# Editing a minibinder against an IS1 transposase

The target was an IS1 transposase from Deinococcus, possibly a single domain of it.

Target sequence: MQTGTVCMTPPEEVVIELDEMWTFVAKKKQTRWIWIALERSTRRVLAWVLGDRSEQTAFKLWERLPLSLEQRLKGTFCTDLWRAYDEPLLGVKRLTRKGETNHVERLNCTLRQRLGRLVRKSLSFSKTDEMLEASLTLAFHRYNLSR

Starting binder sequence: PPFKNDDDFLEFLRELQEAFRRAEEGRKPPNAPPIDWDAFANRDFRDIDFDALSEDQLWELLERGEDLYIDSQ

Predicted starting complex, target first:
């Protein structure tokens, strides 16, 4: 499990908020996106992915969720209308109403504040996925400990 | 300085990740002594016994390490 977090929520009560946030990348060859899956009841991050803004990255996020098959089939998955979620969430209960992703959006704001200093002030910080992933791993760990 | 290059900082972050993982498996140490920040700023981070630090101290170490890394850029 990527975050070390086990989801013990009864399958029919599982509600997952999904969102993606661009990270600042100097005018280099690619934009990086941080994808987050947050469990509403515990406010914990269950999975995250650093990647592009594609369907392939959305599949990676889905695959990383520490959920049983029953939790996936009976749970509710809240996203915006981004098309990358269409195939990964096909056949599950998906909600796209305004307000259904408020908690993960608030986390995105917090994460942007914490990482912004490193991204803006280090010439080399955002040049490799390894450095950004190491920093994100610690940031998500800190967040989950406070939940 | 604790980091000669980016690989040192990356290793530092990974050592912190492992220290947090080990702390989740056990109790945090009682009343750990304060961190000697002058020593940290002037010596190799590999001299640090991460397991002797409380979880709060590991977070302080991360924040100070980030500051030193940024200042070296």
């Amino acid at each position: 499990m990527q975050t070390g977090t086990v989801c013990m929520t009864p399958p029919e009560e599982v509600v997952i908020e999904l969102d993606e946030m661009w990270t600042f990348v100097a005018k280099k060859k690619q934009t990086r996106w941080i994808w987050i899956a947050l469990e509403r009841s515990t406010r914990r991050v269950l999975a995250w992915v650093l990647g592009d803004r594609s369907e392939q990255t959305a599949f990676k996020l889905w695959e990383r969720l520490p959920l049983s098959l029953e939790q996936r089939l009976k749970g509710t998955f809240c996203t915006d209308l981004w098309r990358a979620y269409d195939e990964p969430l096909l056949g599950v209960k998906r909600l796209t109403r305004k307000g259904e992703t408020n908690h993960v959006e608030r986390l995105n704001c917090t994460l942007r504040q914490r990482l912004g200093r490193l991204v803006r002030k280090s010439l080399s910080f955002s040049k490799t996925d390894e450095m950004l992933e190491a920093s994100l791993t610690l940031a998500f760990h800190r967040y989950n400990l406070s939940r | 300085p604790p980091f000669k290059n980016d690989d040192d900082f990356l290793e530092f972050l990974r050592e912190l990740q492992e220290a947090f993982r080990r702390a989740e498996e056990g109790r945090k140490p009682p009343n750990a002594p304060p961190i000697d920040w002058d020593a940290f700023a002037n010596r190799d981070f590999r001299d640090i016994d991460f397991d002797a630090l409380s979880e709060d101290q590991l977070w302080e170490l991360l924040e100070r390490g980030e500051d030193l890394y940024i200042d070296s850029q």

All structures were computed rather than measured, so every effect on binding is a prediction.

## The binder's C-terminal end

Introducing proline 34 to glutamate and isoleucine 70 to glutamate into the binder lowered its predicted affinity. Ile70, in helix 3, had rested against target Arg117, Leu118 and Lys121, whereas Glu70 only grazed Lys121. A charged group probably suited this nonpolar contact poorly. Loop position 34 had no lasting contact in either form.

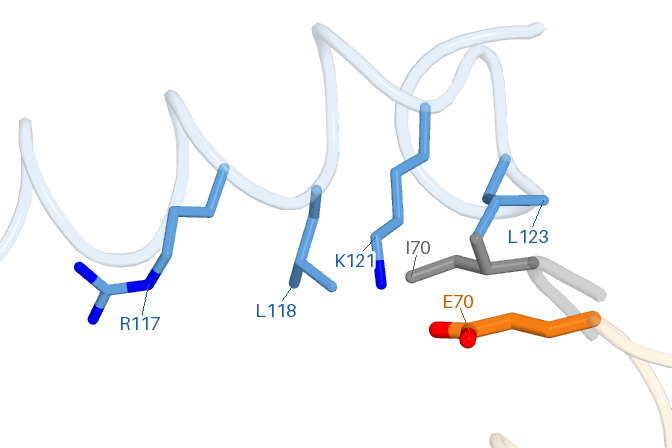
Isoleucine 70 to glutamate near target Arg117, Leu118 and Lys121, with the old side chain gray, the new one orange and target residues blue. In every panel, a dashed line is a polar contact in that particular model; the discussion ignores those that don't recur across predictions.

Following tryptophan 59 to glutamine and glutamine 73 to arginine, the modelled complex was less stable. Gln59 kept the tryptophan's contact with target Arg142 but not His141, and Arg73 gave up hydrogen bonds to target Ser122 and Ser124. A new salt bridge between binder Asp7 and target Lys127 apparently did not compensate.

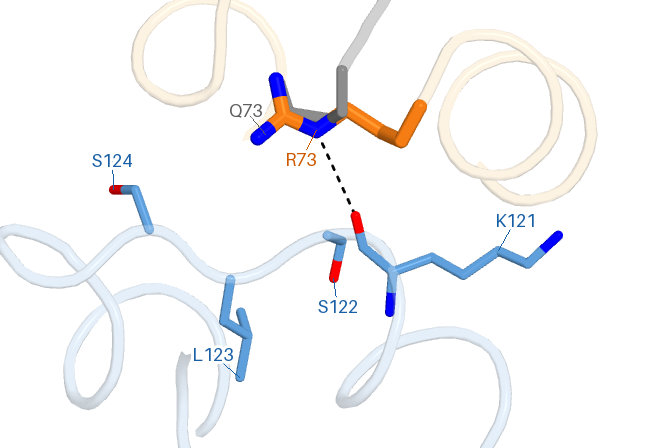
Glutamine 73 to arginine near target Lys121, Ser122 and Ser124.

## Around target Leu138 and the arginines

Following leucine 16 to phenylalanine and aspartate 67 to glutamate, the complex showed greatly impaired predicted binding. Leu16, in helix 1, had touched target Leu138, and Asp67 had formed a salt bridge with target Arg117. Both replacements were larger and may have fitted badly, but no reliable binding mode emerged to show how.

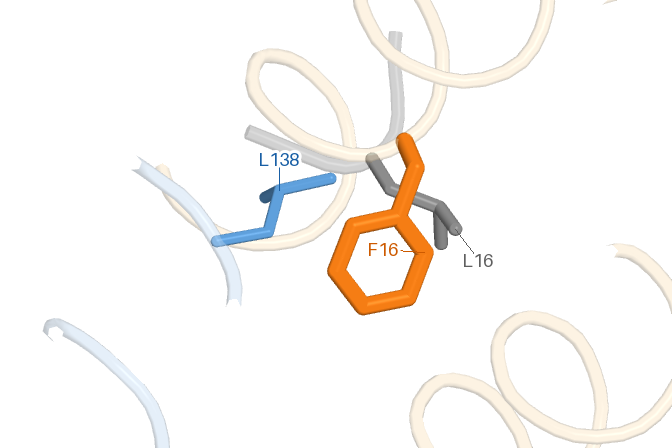
Leucine 16 to phenylalanine beside target Leu138.

Introducing leucine 62 to isoleucine and isoleucine 70 to valine sharply lowered predicted affinity, and the binder could not be placed with confidence. Both edits preserved hydrophobicity, so shape may have mattered. Isoleucine branches closer to the backbone than the leucine that had met target Leu138, and valine offers less reach toward target Leu118.

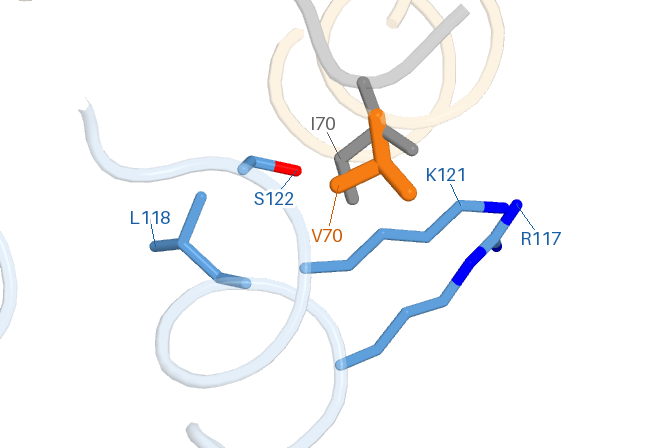
Isoleucine 70 to valine near target Arg117, Leu118 and Lys121.

Following aspartate 6 to isoleucine, glutamate 55 to aspartate, leucine 62 to phenylalanine and glutamate 63 to tyrosine, the modelled complex was far less stable. The edits removed the acids that had bonded to target Ser124 and Arg142 and put a ring at the position facing Leu138. With the pose uncertain, no single cause could be identified.

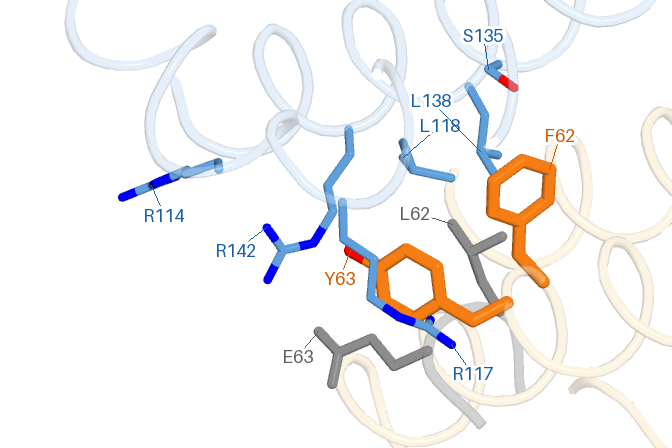
Leucine 62 to phenylalanine and glutamate 63 to tyrosine near target Arg114, Leu138 and Arg142.

Following leucine 16 to isoleucine and leucine 62 to methionine, the complex showed impaired predicted binding. Flexible Met62 still lay against target Leu138, but Ile16 hardly reached it, and binder Ile70 lost target Arg117. Looser packing may have outweighed new contacts from binder Asp6 and Phe9 to target Lys127 and Phe125, respectively.

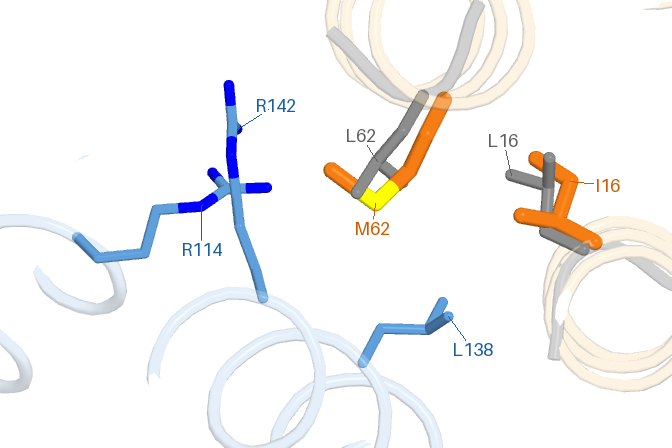
Leucine 62 to methionine and leucine 16 to isoleucine near target Leu138 and Arg142.

## The flanks at target Ser124 and His141

Introducing aspartate 6 to leucine, leucine 16 to serine, glutamate 63 to aspartate and tyrosine 69 to phenylalanine greatly lowered predicted affinity, leaving no dependable pose. Binder Asp6 and Tyr69 had both hydrogen-bonded to target Ser124, which their new side chains could not do. Ser16 also offered little nonpolar surface to target Leu138, and the effects could not be separated.

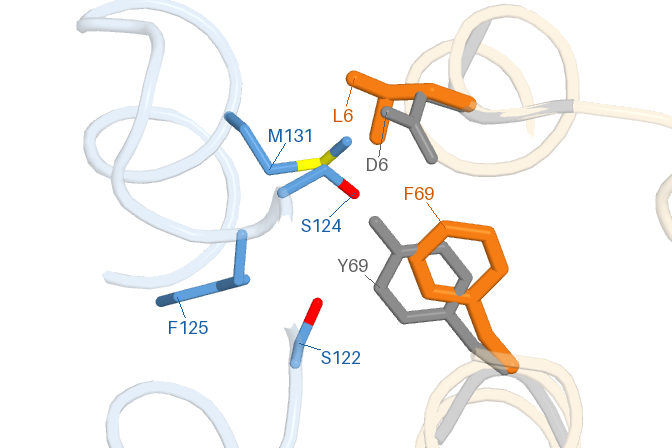
Tyrosine 69 to phenylalanine and aspartate 6 to leucine, overlaid on the earlier design's pose, near target Ser124, Phe125 and Met131.

Following glutamate 24 to tyrosine and tyrosine 69 to leucine, the modelled complex was much less stable, and its arrangement was unresolved. The original side chains had hydrogen-bonded to target His141 and Ser124, respectively. Added bulk at 24 or loss of the tyrosine at 69 could have been responsible.

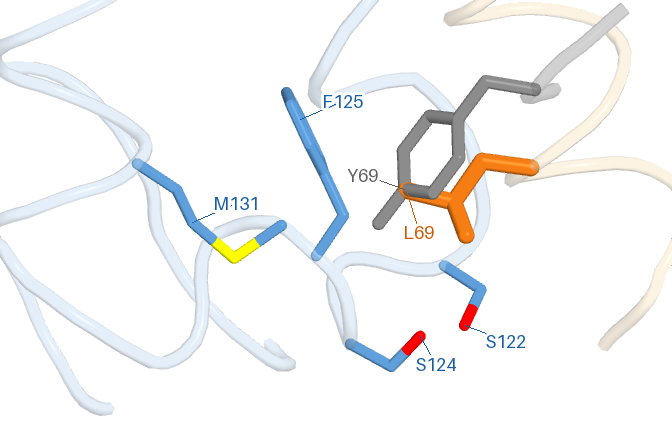
Tyrosine 69 to leucine near target Ser124, Phe125 and Met131.

Following glutamate 24 to alanine and tryptophan 59 to phenylalanine, the complex showed essentially unchanged predicted binding. Ala24 lost the hydrogen bond to target His141, while Phe59 kept contact with His141 and Arg142 and added Leu145. Either the bond was dispensable or the new packing offset it. The starting design remained the best design so far.

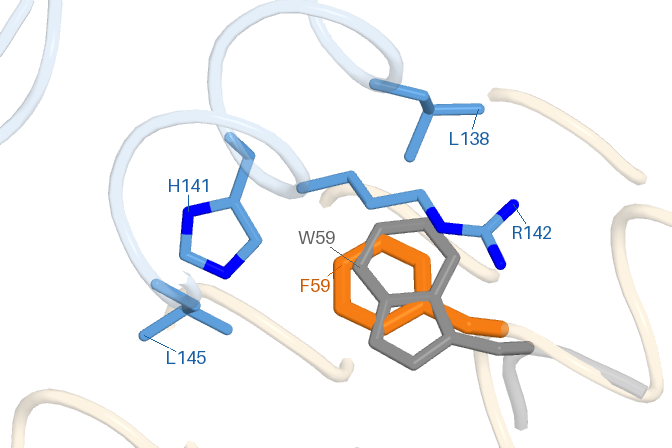
Tryptophan 59 to phenylalanine near target His141, Arg142 and Leu145.

Introducing glutamate 24 to threonine and leucine 62 to threonine lowered predicted affinity steeply, and no trustworthy pose was found. Since the previous variant had managed without the bond to target His141, the likelier cause was the small, polar Thr62 replacing a leucine next to target Leu138.

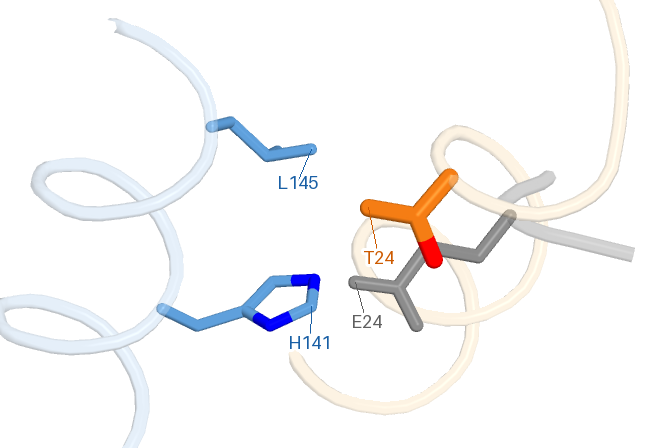
Glutamate 24 to threonine near target His141 and Leu145.

Following aspartate 6 to tyrosine and glutamate 63 to glutamine, the modelled complex was far less stable, with no well-defined binding mode. Asp6 had contacted target Ser124 and Met131, and neutral Gln63 could not reproduce the salt bridge to target Arg142. Losing two acids plausibly hurt against this basic surface.

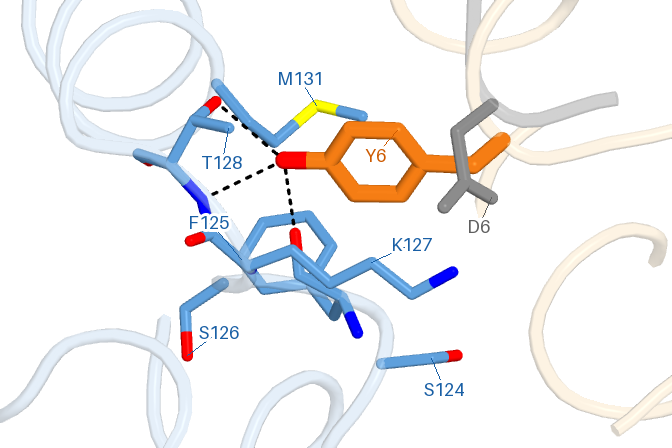
Aspartate 6 to tyrosine near target Ser124, Lys127 and Met131.

Following leucine 16 to asparagine and glutamate 24 to glutamine, the complex showed severely impaired predicted binding and an uncertain pose. Asn16 put a polar amide where leucine had met target Leu138, and Gln24 removed the charge beside target His141. Every variant that replaced Leu16 had fared worse, although each carried other edits.

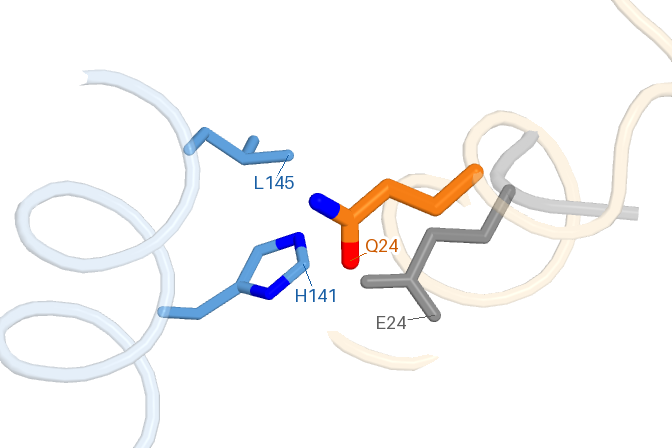
Glutamate 24 to glutamine, overlaid on the earlier design's pose, near target His141 and Leu145.

Introducing glutamate 24 to glutamine and glutamate 63 to aspartate raised predicted affinity, and both edits were carried forward. Gln24 only brushed target His141, but Asp63 formed salt bridges with both Arg114 and Arg142 of the target, where glutamate had engaged only Arg142. The shorter acid seemed better placed between the arginines. The result also suggested that both edits had been tolerable in the earlier variants that contained them.

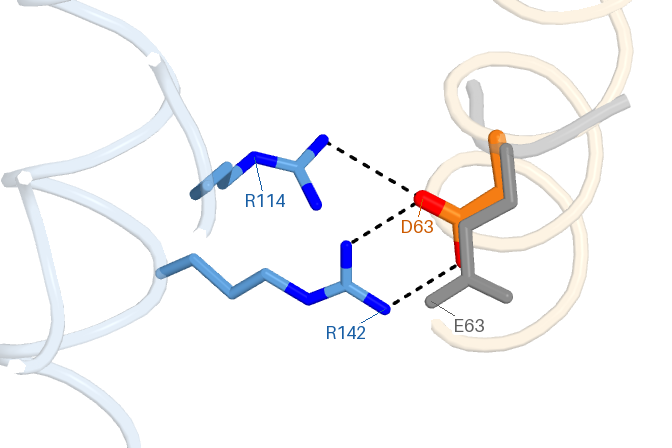
Glutamate 63 to aspartate near target Arg114 and Arg142.

## Along the target helix from Ala134 to Leu145

Following glutamine 17 to glutamate and aspartate 63 to glutamate, the modelled complex was much less stable than the best design so far and lacked a credible pose. Gln17 had lain against target Thr137 and Leu138 and hydrogen-bonded to the backbone of Ala134. Glutamate probably brought an unwelcome charge to this largely nonpolar site, while the reversal at 63 may have cost the bridge to target Arg114.

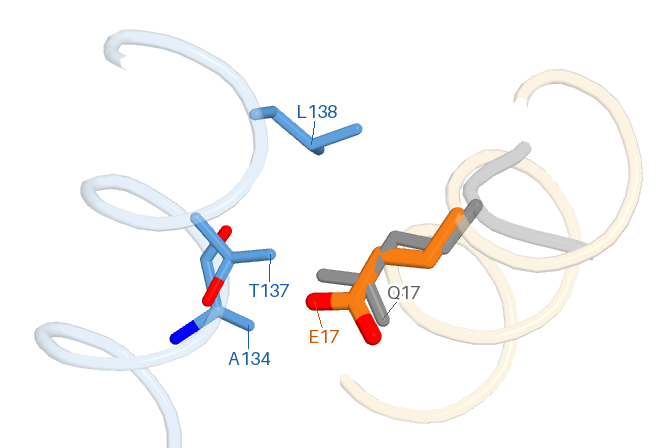
Glutamine 17 to glutamate near target Ala134, Thr137 and Leu138.

Following phenylalanine 20 to leucine and proline 33 to glutamine, the complex showed improved predicted binding, and both edits were kept. Leu20 touched target Leu138 and His141 more lightly than the ring had, and loop position 33 made no persistent contact, so local contacts did not explain the gain. Elsewhere, binder Tyr69 gained target Met131 and binder Gln73 hydrogen-bonded to target Lys127, while binder Glu66 lost target Leu118.

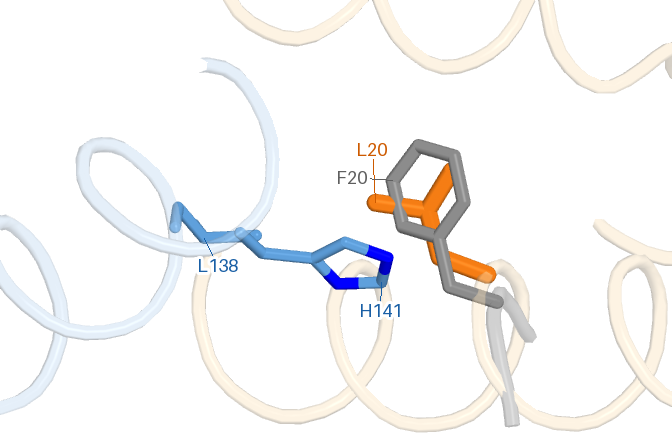
Phenylalanine 20 to leucine near target Leu138 and His141.

Introducing glutamine 17 to isoleucine, asparagine 42 to glutamine, glutamate 55 to threonine and tryptophan 59 to phenylalanine raised predicted affinity again, and all four were retained. Ile17 gave up the backbone hydrogen bond but nestled against target Ala134, Thr137 and Leu138, a plausible match for a hydrophobic side chain. Phe59 kept target Arg142 and Leu145 while releasing Leu138 and His141. Binder Leu20 settled onto His141, and binder Glu66 regained target Leu118. Position 55 still only skimmed target Leu145, and position 42, in helix 2, had no stable contact. No one edit could be credited.

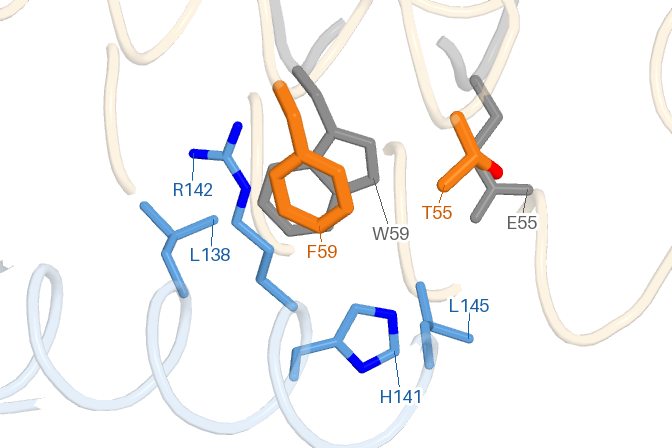
Tryptophan 59 to phenylalanine and glutamate 55 to threonine near target His141, Arg142 and Leu145.

## Helix 3 and its neighbours in helix 1

Following arginine 21 to leucine and tyrosine 69 to valine, the modelled complex was less stable than the best design so far. Tyr69 had covered target Phe125 and Met131, which valine was apparently too short to reach. Binder Gln73 also lost its hydrogen bond to target Lys127. Position 21 had no regular contact with the target before or after.

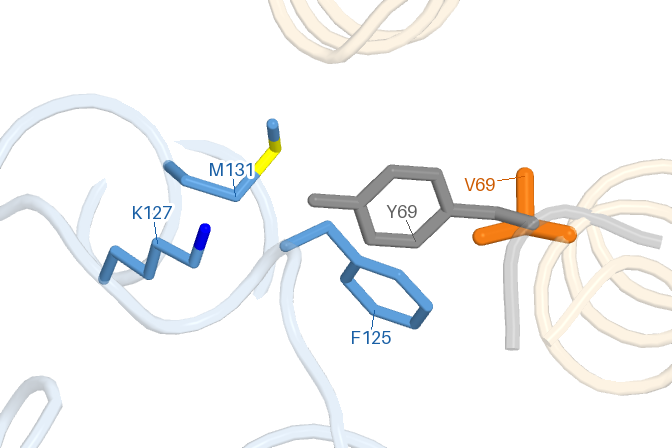
Tyrosine 69 to valine near target Phe125, Lys127 and Met131.

Following isoleucine 17 to glutamine and aspartate 63 to tyrosine, the complex showed greatly impaired predicted binding. Gln17 kept the packing and restored the hydrogen bond to the backbone of target Ala134. Tyr63 leaned on and hydrogen-bonded to target Arg142, but the salt bridges to Arg114 and Arg142 and a backbone hydrogen bond to Arg117 were gone. Because earlier designs had accommodated Gln17, the missing acid was the likelier cause.

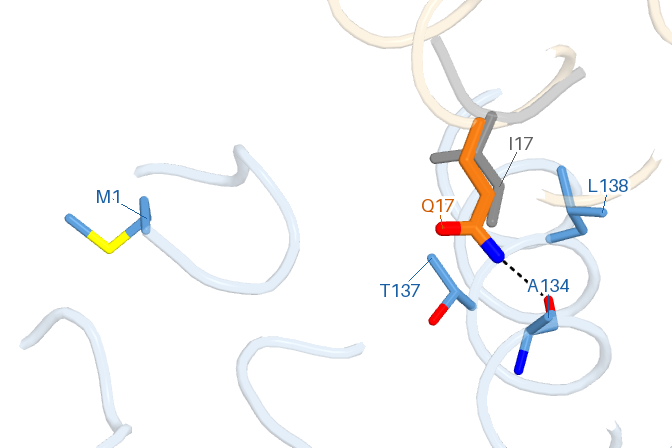
Isoleucine 17 to glutamine near target Ala134, Thr137 and Leu138.

Introducing glutamine 24 to aspartate and leucine 62 to glutamine lowered predicted affinity. The faint contact at 24 moved from target His141 to Leu145. Gln62 still met target Leu138, though presumably less favorably than a hydrocarbon side chain. Binder Leu16 regained Leu138, but binder Tyr69 and Ile70 lost target Met131 and Phe125, respectively.

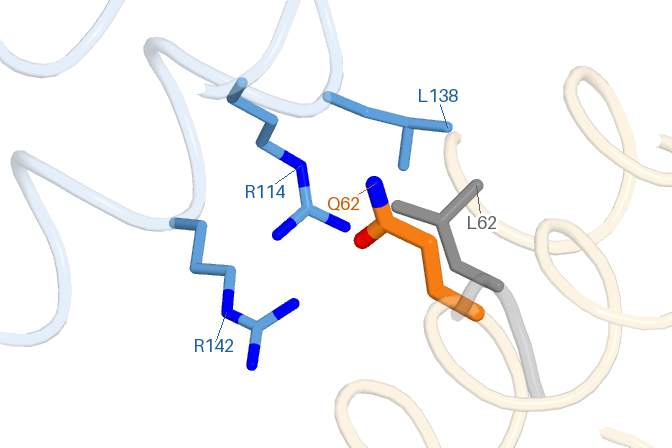
Leucine 62 to glutamine near target Arg114, Leu138 and Arg142.

## What the target wants from a binder

The best design overall carried Ile17, Leu20, Gln24, Gln33, Gln42, Thr55, Phe59 and Asp63. Its predicted binding was far better than that of the starting design, and its interface was modelled with confidence.

Final binder sequence: PPFKNDDDFLEFLRELIEALRRAQEGRKPPNAQPIDWDAFAQRDFRDIDFDALSTDQLFELLDRGEDLYIDSQ

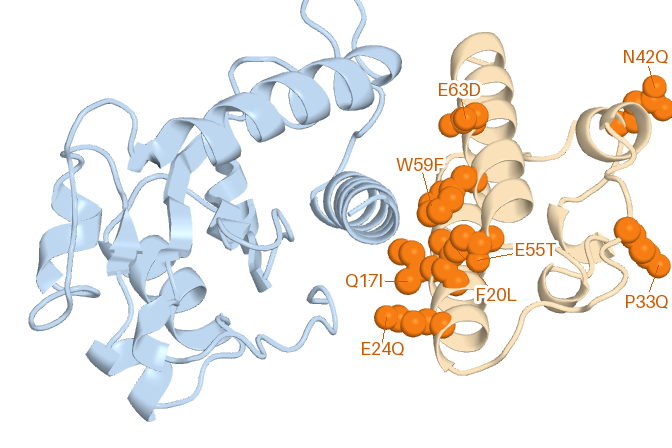
The whole final complex, with the target pale blue, the binder pale orange and side chains that differ from the start as orange spheres.

The predictions favored a hydrophobic face along the target helix from Met131 to Leu145. Binder Phe9 and Leu10 covered Met131, while Leu13, Ile17 and Leu62 gathered around Leu138. Leu20 met His141, and an aromatic ring at 59 lay over Arg142 and Leu145.

Beside this face, the predictions favored acids. Binder Asp63, Glu66 and Asp67 engaged the cluster of target Arg114, Arg117 and Arg142, and binder Asp6 paired with target Lys127. At the binder's C-terminal end, Tyr69, Ile70 and Gln73 closed around target Phe125, with the tyrosine also reaching Met131 and the isoleucine Leu118.

The predictions argued against removing the acid at binder position 6 or 63, placing a charge at 17 or 70, and replacing Leu16, Leu62 or Tyr69, even with similar residues. The hydrogen bonds at 17 and 24 appeared dispensable. Because edits always came in combination, these preferences remained inferences.